# Mutational analysis of a nanobody modelled against a staphylococcal cupin

The target is a cupin domain-containing protein from Staphylococcus, and the sequence used may represent only one domain of it. The site addressed here combines strand residues with several loops, and offers a mixture of charged, polar and hydrophobic side chains. The binder is a nanobody (VHH) of 120 residues.

Target sequence: MTINIRLKENLEEIIHYPDSLWQHIMLHTQLDQTILGYIPLHWHNDLQLMVVTCGTIQIEIANQTVVLKKDQALFINTNVVHKIEGLEADTSFYCWNIGLPDATDYVNYKYVNQIINTLDKHPYMKINGVNVEEKILIEKIKNVGELFEAKDKHCQLNILSEYYIV

Starting nanobody sequence: QVQLQESGGGLVQPGGSLRLSCAASGSVSSILELGWYRQAPGKQREQVATIDTTGHTLYADSVKGRFTISRDNAKNTVYLQMNSLKPEDTAVYYCNAHGYGKGGRPDQSWGQGTQVTVSS

None of these nanobodies has been made or assayed; all structures and binding effects are computed predictions. Numbering is sequential along each chain and follows no antibody scheme. Each design is built from, and compared with, the best so far, called the reference, which at first is the starting nanobody. Mutations are always in the binder.

## Leu32Tyr

Leu32, in CDR1, rests against the target's Leu41 and Val81. With tyrosine in its place, the design ranks about level with the reference, which is retained. The ring keeps those contacts and reaches the target's Leu11, while the binder's His98 and Tyr100 lose hydrogen bonds. Added hydrophobic contact may be offset by this polar loss.

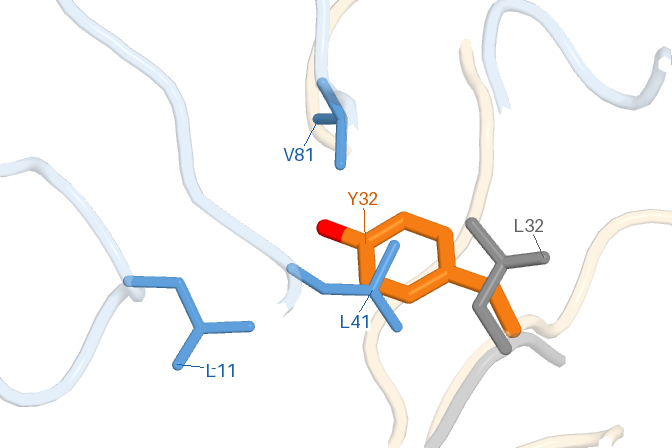
Leu32Tyr beside target residues Leu11, Leu41 and Val81, with the old side chain gray, the new one orange and the target's residues blue. In every panel, a dashed line is a polar contact in that particular model; the text follows the consensus of the predictions, so the two can differ.

## His98Tyr and Tyr100Asn

Both positions belong to CDR3. His98 hydrogen-bonds to the backbone of the target's Glu9 and contacts its Asn10 and Leu11, while Tyr100 lies against the target's Asn63 and hydrogen-bonds to it. Substituting tyrosine and asparagine, respectively, leaves predicted affinity essentially unchanged, and the pair is not adopted. Tyr98 hydrogen-bonds instead to the target's Asn10 backbone and Trp43, and also reaches its Val81; Asn100 preserves the link to Asn63. The mutations may each be neutral, or their effects may cancel.

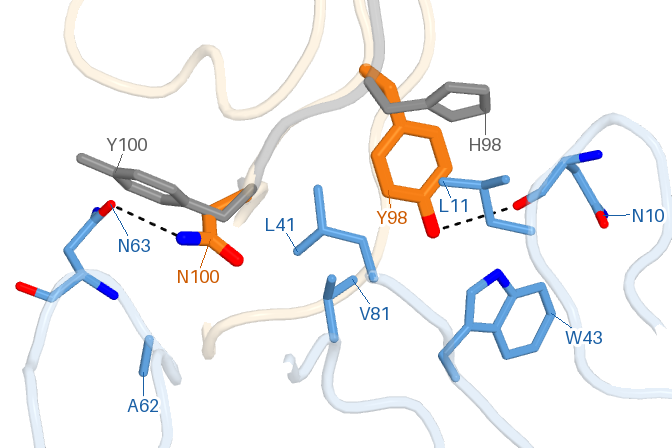
His98Tyr and Tyr100Asn with target residues Asn10, Leu11, Leu41, Trp43, Ala62, Asn63 and Val81.

## Leu58Gly

Leu58, in CDR2, meets the target's Leu36. Replacing it with glycine makes the design rank far lower, and leucine stays. The complex can no longer be modelled reliably. Glycine removes the side chain altogether, so the loss of a hydrophobic leucine pairing is a likely cause.

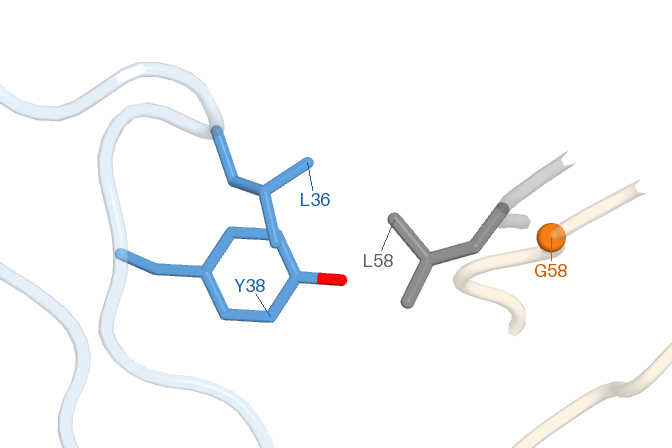
Leu58Gly with target residues Leu36 and Tyr38.

## Gly103Pro

Gly103, in CDR3, only grazes the target's Val80 and Pro123. Predicted affinity decreases on mutation to proline, which is discarded. No dependable binding arrangement emerges. Since there was little contact to lose, proline's restricted backbone may disturb the shape of the loop.

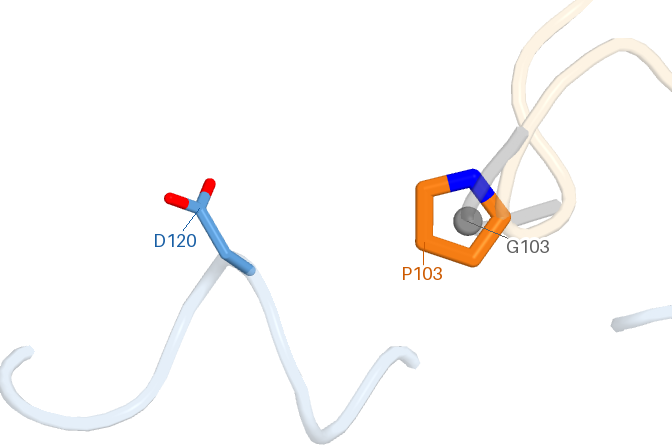
Gly103Pro with target residue Asp120.

## Asp52Ala and Pro106Leu

Asp52, in CDR2, forms a salt bridge with the target's Lys83, and Pro106, in CDR3, sits against the target's Trp43. The design carrying alanine and leucine at these respective positions ranks far below the reference and is dropped. Its placement on the target is uncertain. Losing the charge pair or the rigidity of proline could each be responsible, and this design cannot separate them.

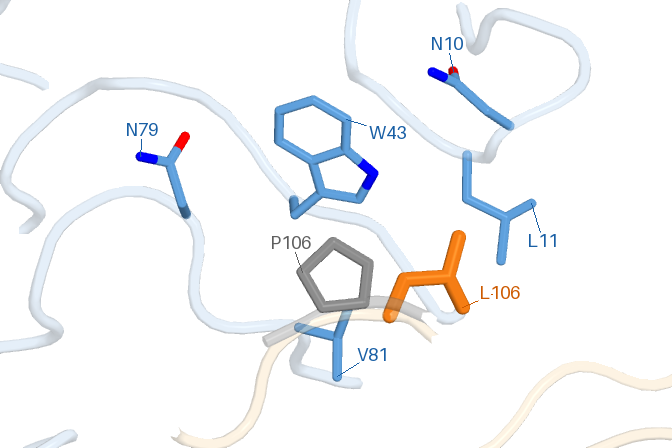
Pro106Leu with target residues Asn10, Leu11, Trp43, Asn79 and Val81.

## Tyr100His

Tyr100, which contacts and hydrogen-bonds to the target's Asn63, now changes alone, to histidine. Predicted affinity increases, and this design becomes the reference. His100 keeps the same interactions with Asn63, and in CDR2 the binder's Thr54 gains a hydrogen bond to the target's Glu85. The smaller polar ring may let the nanobody seat better, although the local contacts do not explain the gain.

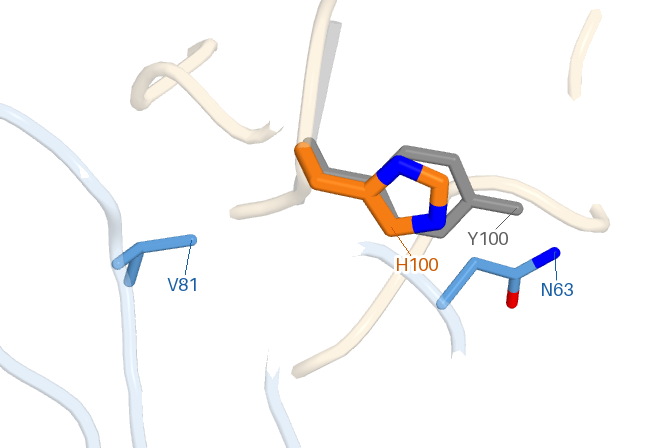
Tyr100His with target residues Asn63 and Val81.

## Gly104Leu

Gly104, in CDR3, makes a backbone-to-backbone hydrogen bond with the target's Val81. Introducing leucine gives a design that ranks lower, so glycine is kept. Leu104 touches the target's Ala62, but the backbone bond disappears, as does the bond from the binder's Thr54 to the target's Glu85. A side chain here probably hinders the close approach or conformation that backbone pairing requires.

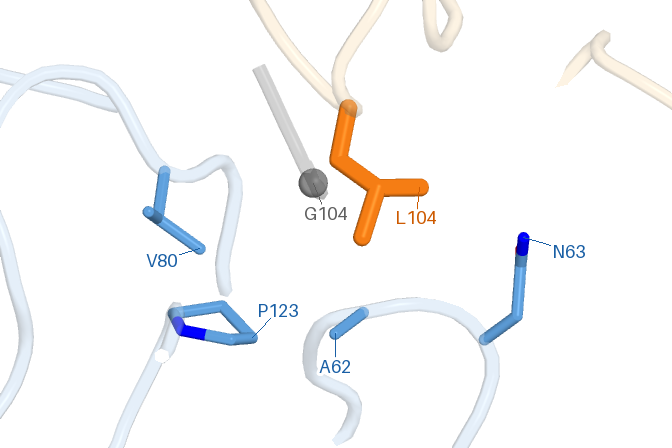
Gly104Leu with target residues Ala62, Asn63, Val80 and Pro123.

## Leu58Tyr

Leu58, the partner of the target's Leu36, is next exchanged for tyrosine. The result is a decrease in predicted affinity, and the reference stands. Tyr58 finds no persistent contact with the target. Taken with the glycine variant, this suggests that the position needs a hydrophobic side chain of suitable shape, for which a larger ring is no substitute.

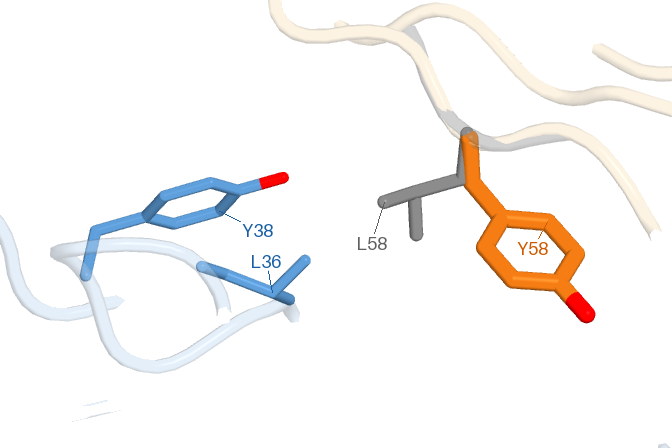
Leu58Tyr with target residues Leu36 and Tyr38.

## Leu32Val and Pro106Thr

In the reference, Leu32 contacts the target's Leu41, and Pro106 its Trp43. Changing them to valine and threonine, respectively, decreases predicted affinity sharply, and neither is carried forward. The model yields no trustworthy arrangement of the complex. Both designs lacking Pro106 fare badly, which would fit a role for its ring in shaping CDR3 against the tryptophan, but each contains another mutation that could be responsible.

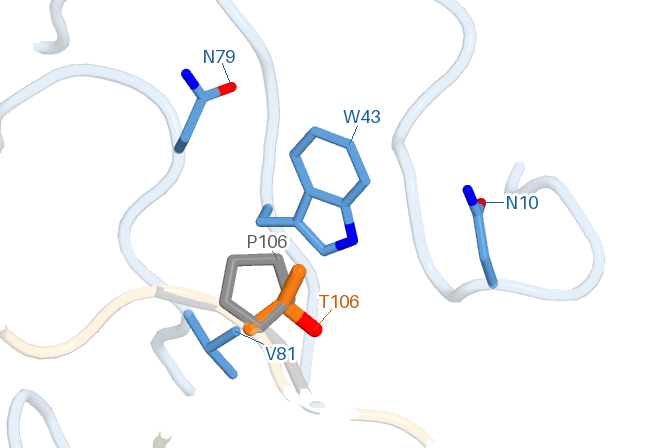
Pro106Thr with target residues Asn10, Trp43, Asn79 and Val81.

## Ser29Gln and His56Asp

Ser29, in CDR1, lightly brushes the target's Asn63; His56, in CDR2, lies against the target's Tyr38 and hydrogen-bonds to its Glu85. With glutamine at 29 and aspartate at 56, the design ranks much lower and is set aside. Gln29 makes no lasting contact. Asp56 still touches Tyr38 and forms a salt bridge with the target's Lys83, but it brings a negative charge close to Glu85, which also loses its bond from the binder's Thr54. Repulsion may outweigh the new salt bridge, though a contribution from Gln29 cannot be excluded.

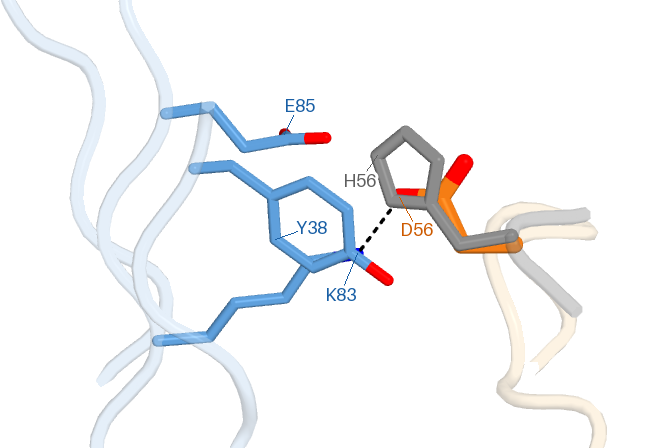
His56Asp with target residues Tyr38, Lys83 and Glu85.

## Thr54Ser

Thr54 hydrogen-bonds to the target's Lys83 and Glu85. Serine, which retains the hydroxyl without the methyl group, ranks higher and is taken into the reference. The existing bonds persist, the binder's Thr53 gains a hydrogen bond to Lys83, and its His56 settles against Glu85. Removing the methyl plausibly lets CDR2 fit more closely around these charged strand residues.

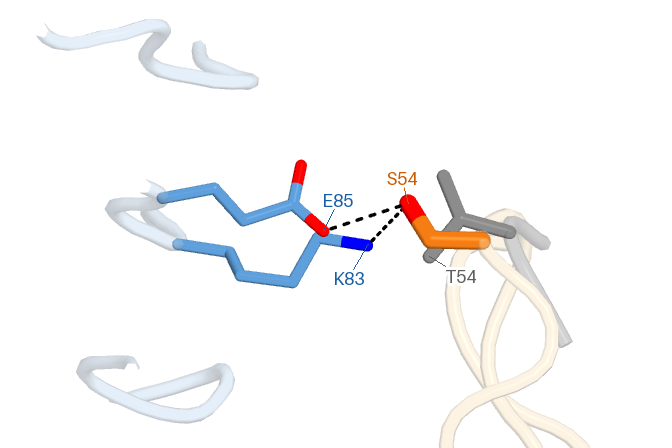
Thr54Ser with target residues Lys83 and Glu85.

## Asp52Asn

Asp52 pairs with the target's Lys83 while lying near the like-charged Glu85. Mutation to asparagine, similar in shape but neutral, causes a large decrease in predicted affinity, so aspartate remains. Asn52 makes only glancing contact with the target's Tyr38 and Lys83, and the binder's Thr53 loses its bond to that lysine. The salt bridge appears to be worth much more than any relief of repulsion. Its loss could also suffice to explain the earlier result with Asp52Ala and Pro106Leu.

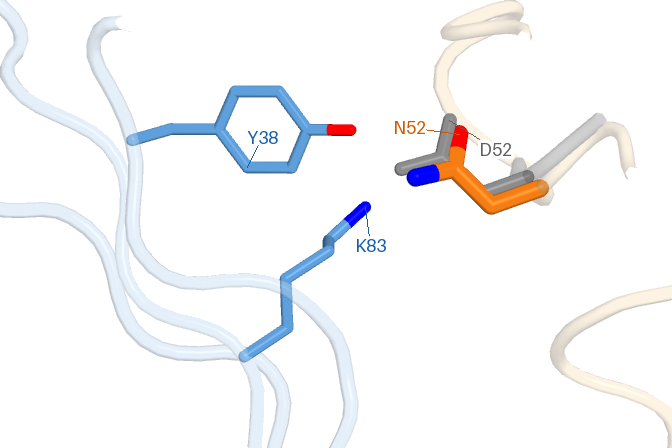
Asp52Asn with target residues Tyr38 and Lys83.

## Ser54Tyr

Ser54, hydrogen-bonded to the target's Lys83 and Glu85, is replaced by tyrosine. This design ranks below the reference and is not kept. The ring lies across the target's Glu60, Lys83 and Glu85, but its hydrogen bonds go to the target's Gln58 and Glu60. The order of serine, threonine and tyrosine suggests that a compact residue holding its hydroxyl near Lys83 and Glu85 matters more than broad contact.

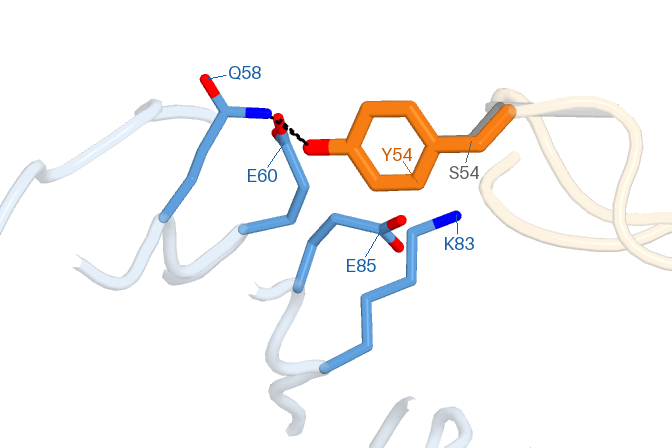
Ser54Tyr with target residues Gln58, Glu60, Lys83 and Glu85.

## Leu32Ala and Gly103Arg

Leu32 contacts the target's Leu41, whereas Gly103 scarcely reaches its Val80 and Pro123. Alanine at 32 together with arginine at 103 increases predicted affinity, and both enter the reference. Ala32 still touches Leu41, and Arg103 lies against the target's Lys121 despite their shared positive charge. Elsewhere, the binder's Thr53 and His100 gain hydrogen bonds to the target's Glu60, and its Ser29 gains a backbone hydrogen bond with the target's Asn63. The loops seem to settle more favorably, but this comparison alone credits neither mutation.

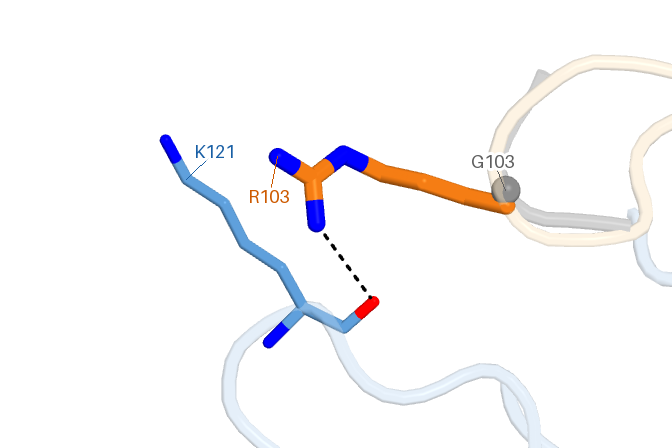
Gly103Arg with target residue Lys121.

## Glu33Lys

Glu33, in CDR1, has only marginal contact with the target's Leu11 and Leu41. When lysine reverses its charge, the design ranks far lower and is rejected. No reliable model of the complex results. The original contacts do not account for so large an effect; the glutamate may support the binder's own loops, or a positive charge may be poorly tolerated here.

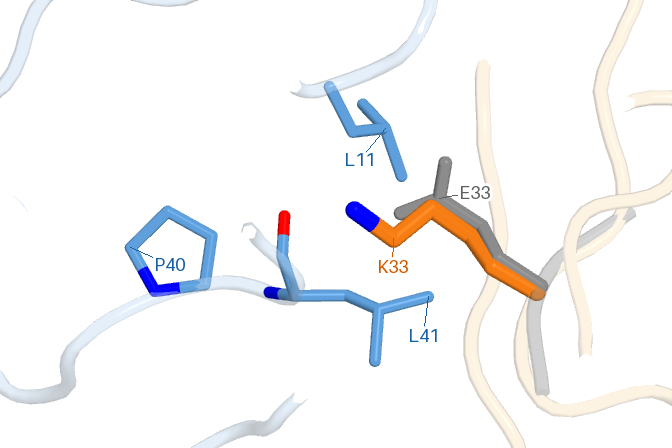
Glu33Lys, laid onto the earlier design's pose, with target residues Leu11, Pro40 and Leu41.

## Gly104Ser

Gly104, whose backbone pairs with that of the target's Val81, is changed to serine. Predicted affinity decreases steeply, and the reference is unchanged. The nanobody's position on the target becomes uncertain. Because both a small polar side chain and the larger leucine are unfavorable, the requirement is probably for glycine itself, perhaps for the backbone angles it permits.

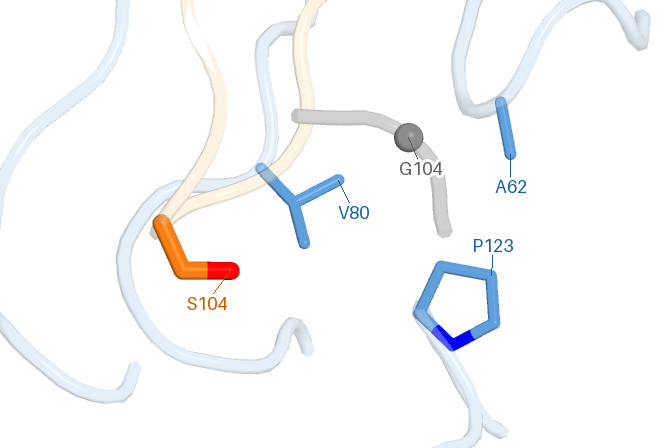
Gly104Ser, laid onto the earlier design's pose, with target residues Ala62, Val80 and Pro123.

## Arg103Gly

Arg103, which lies against the target's Lys121, is returned to glycine. The design ranks about the same, so the reference keeps arginine. Gly103 again just skims the target's Val80 and Pro123. Arginine therefore seems to add little, and Leu32Ala probably supplied most of their joint gain. Alanine may leave the loops room to settle, although the neutral result for tyrosine shows that size alone does not govern position 32.

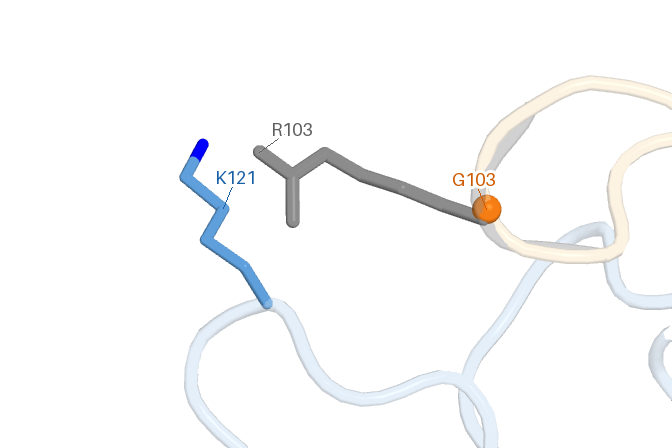
Arg103Gly with target residue Lys121.

## The resulting nanobody

The best design carries Leu32Ala, Thr54Ser, Tyr100His and Gly103Arg. It ranks far higher than the starting nanobody, and its interface is predicted with confidence.

Final nanobody sequence: QVQLQESGGGLVQPGGSLRLSCAASGSVSSIAELGWYRQAPGKQREQVATIDTSGHTLYADSVKGRFTISRDNAKNTVYLQMNSLKPEDTAVYYCNAHGHGKRGRPDQSWGQGTQVTVSS

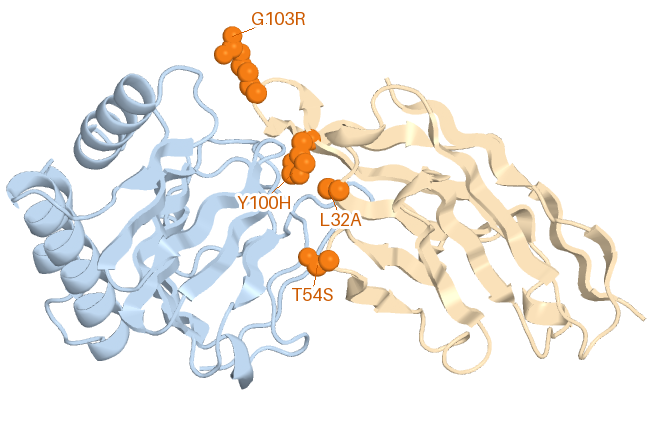
The whole final complex, with the target pale blue, the binder pale orange and the side chains that differ from the start as orange spheres.

## What the target asks of a binder

The predictions favor a CDR2 matched to the target's charged strand residues Glu60, Lys83 and Glu85. Binder position 52 needs a negative charge facing Lys83, and position 54 does best with a small hydroxyl side chain, supported by hydrogen bonds from the neighboring Thr53. Leucine at binder position 58 suits the target's Leu36.

In CDR3, the models favor histidine at 100, beside the target's Glu60 and Asn63, and glycine at 104 for backbone pairing with its Val81. The binder's Pro106, against the target's Trp43, is prudent to keep, although it was never changed alone. Position 103 accepts glycine or arginine. In CDR1, alanine at 32 appears preferable beside the target's Leu41, and Glu33 is worth retaining despite its slight contact. The framework residues Tyr37, Arg45 and Trp110 meet the target's Glu9, but their importance was not examined.

The predictions argue against neutralizing binder position 52, placing lysine at 33, tyrosine at 54, glycine or tyrosine at 58, proline at 103, or a side chain at 104. More tentatively, they disfavor an acid at 56, close to the target's Glu85. Overall, they favor compact side chains that preserve the polar network over bulkier ones that merely add contact.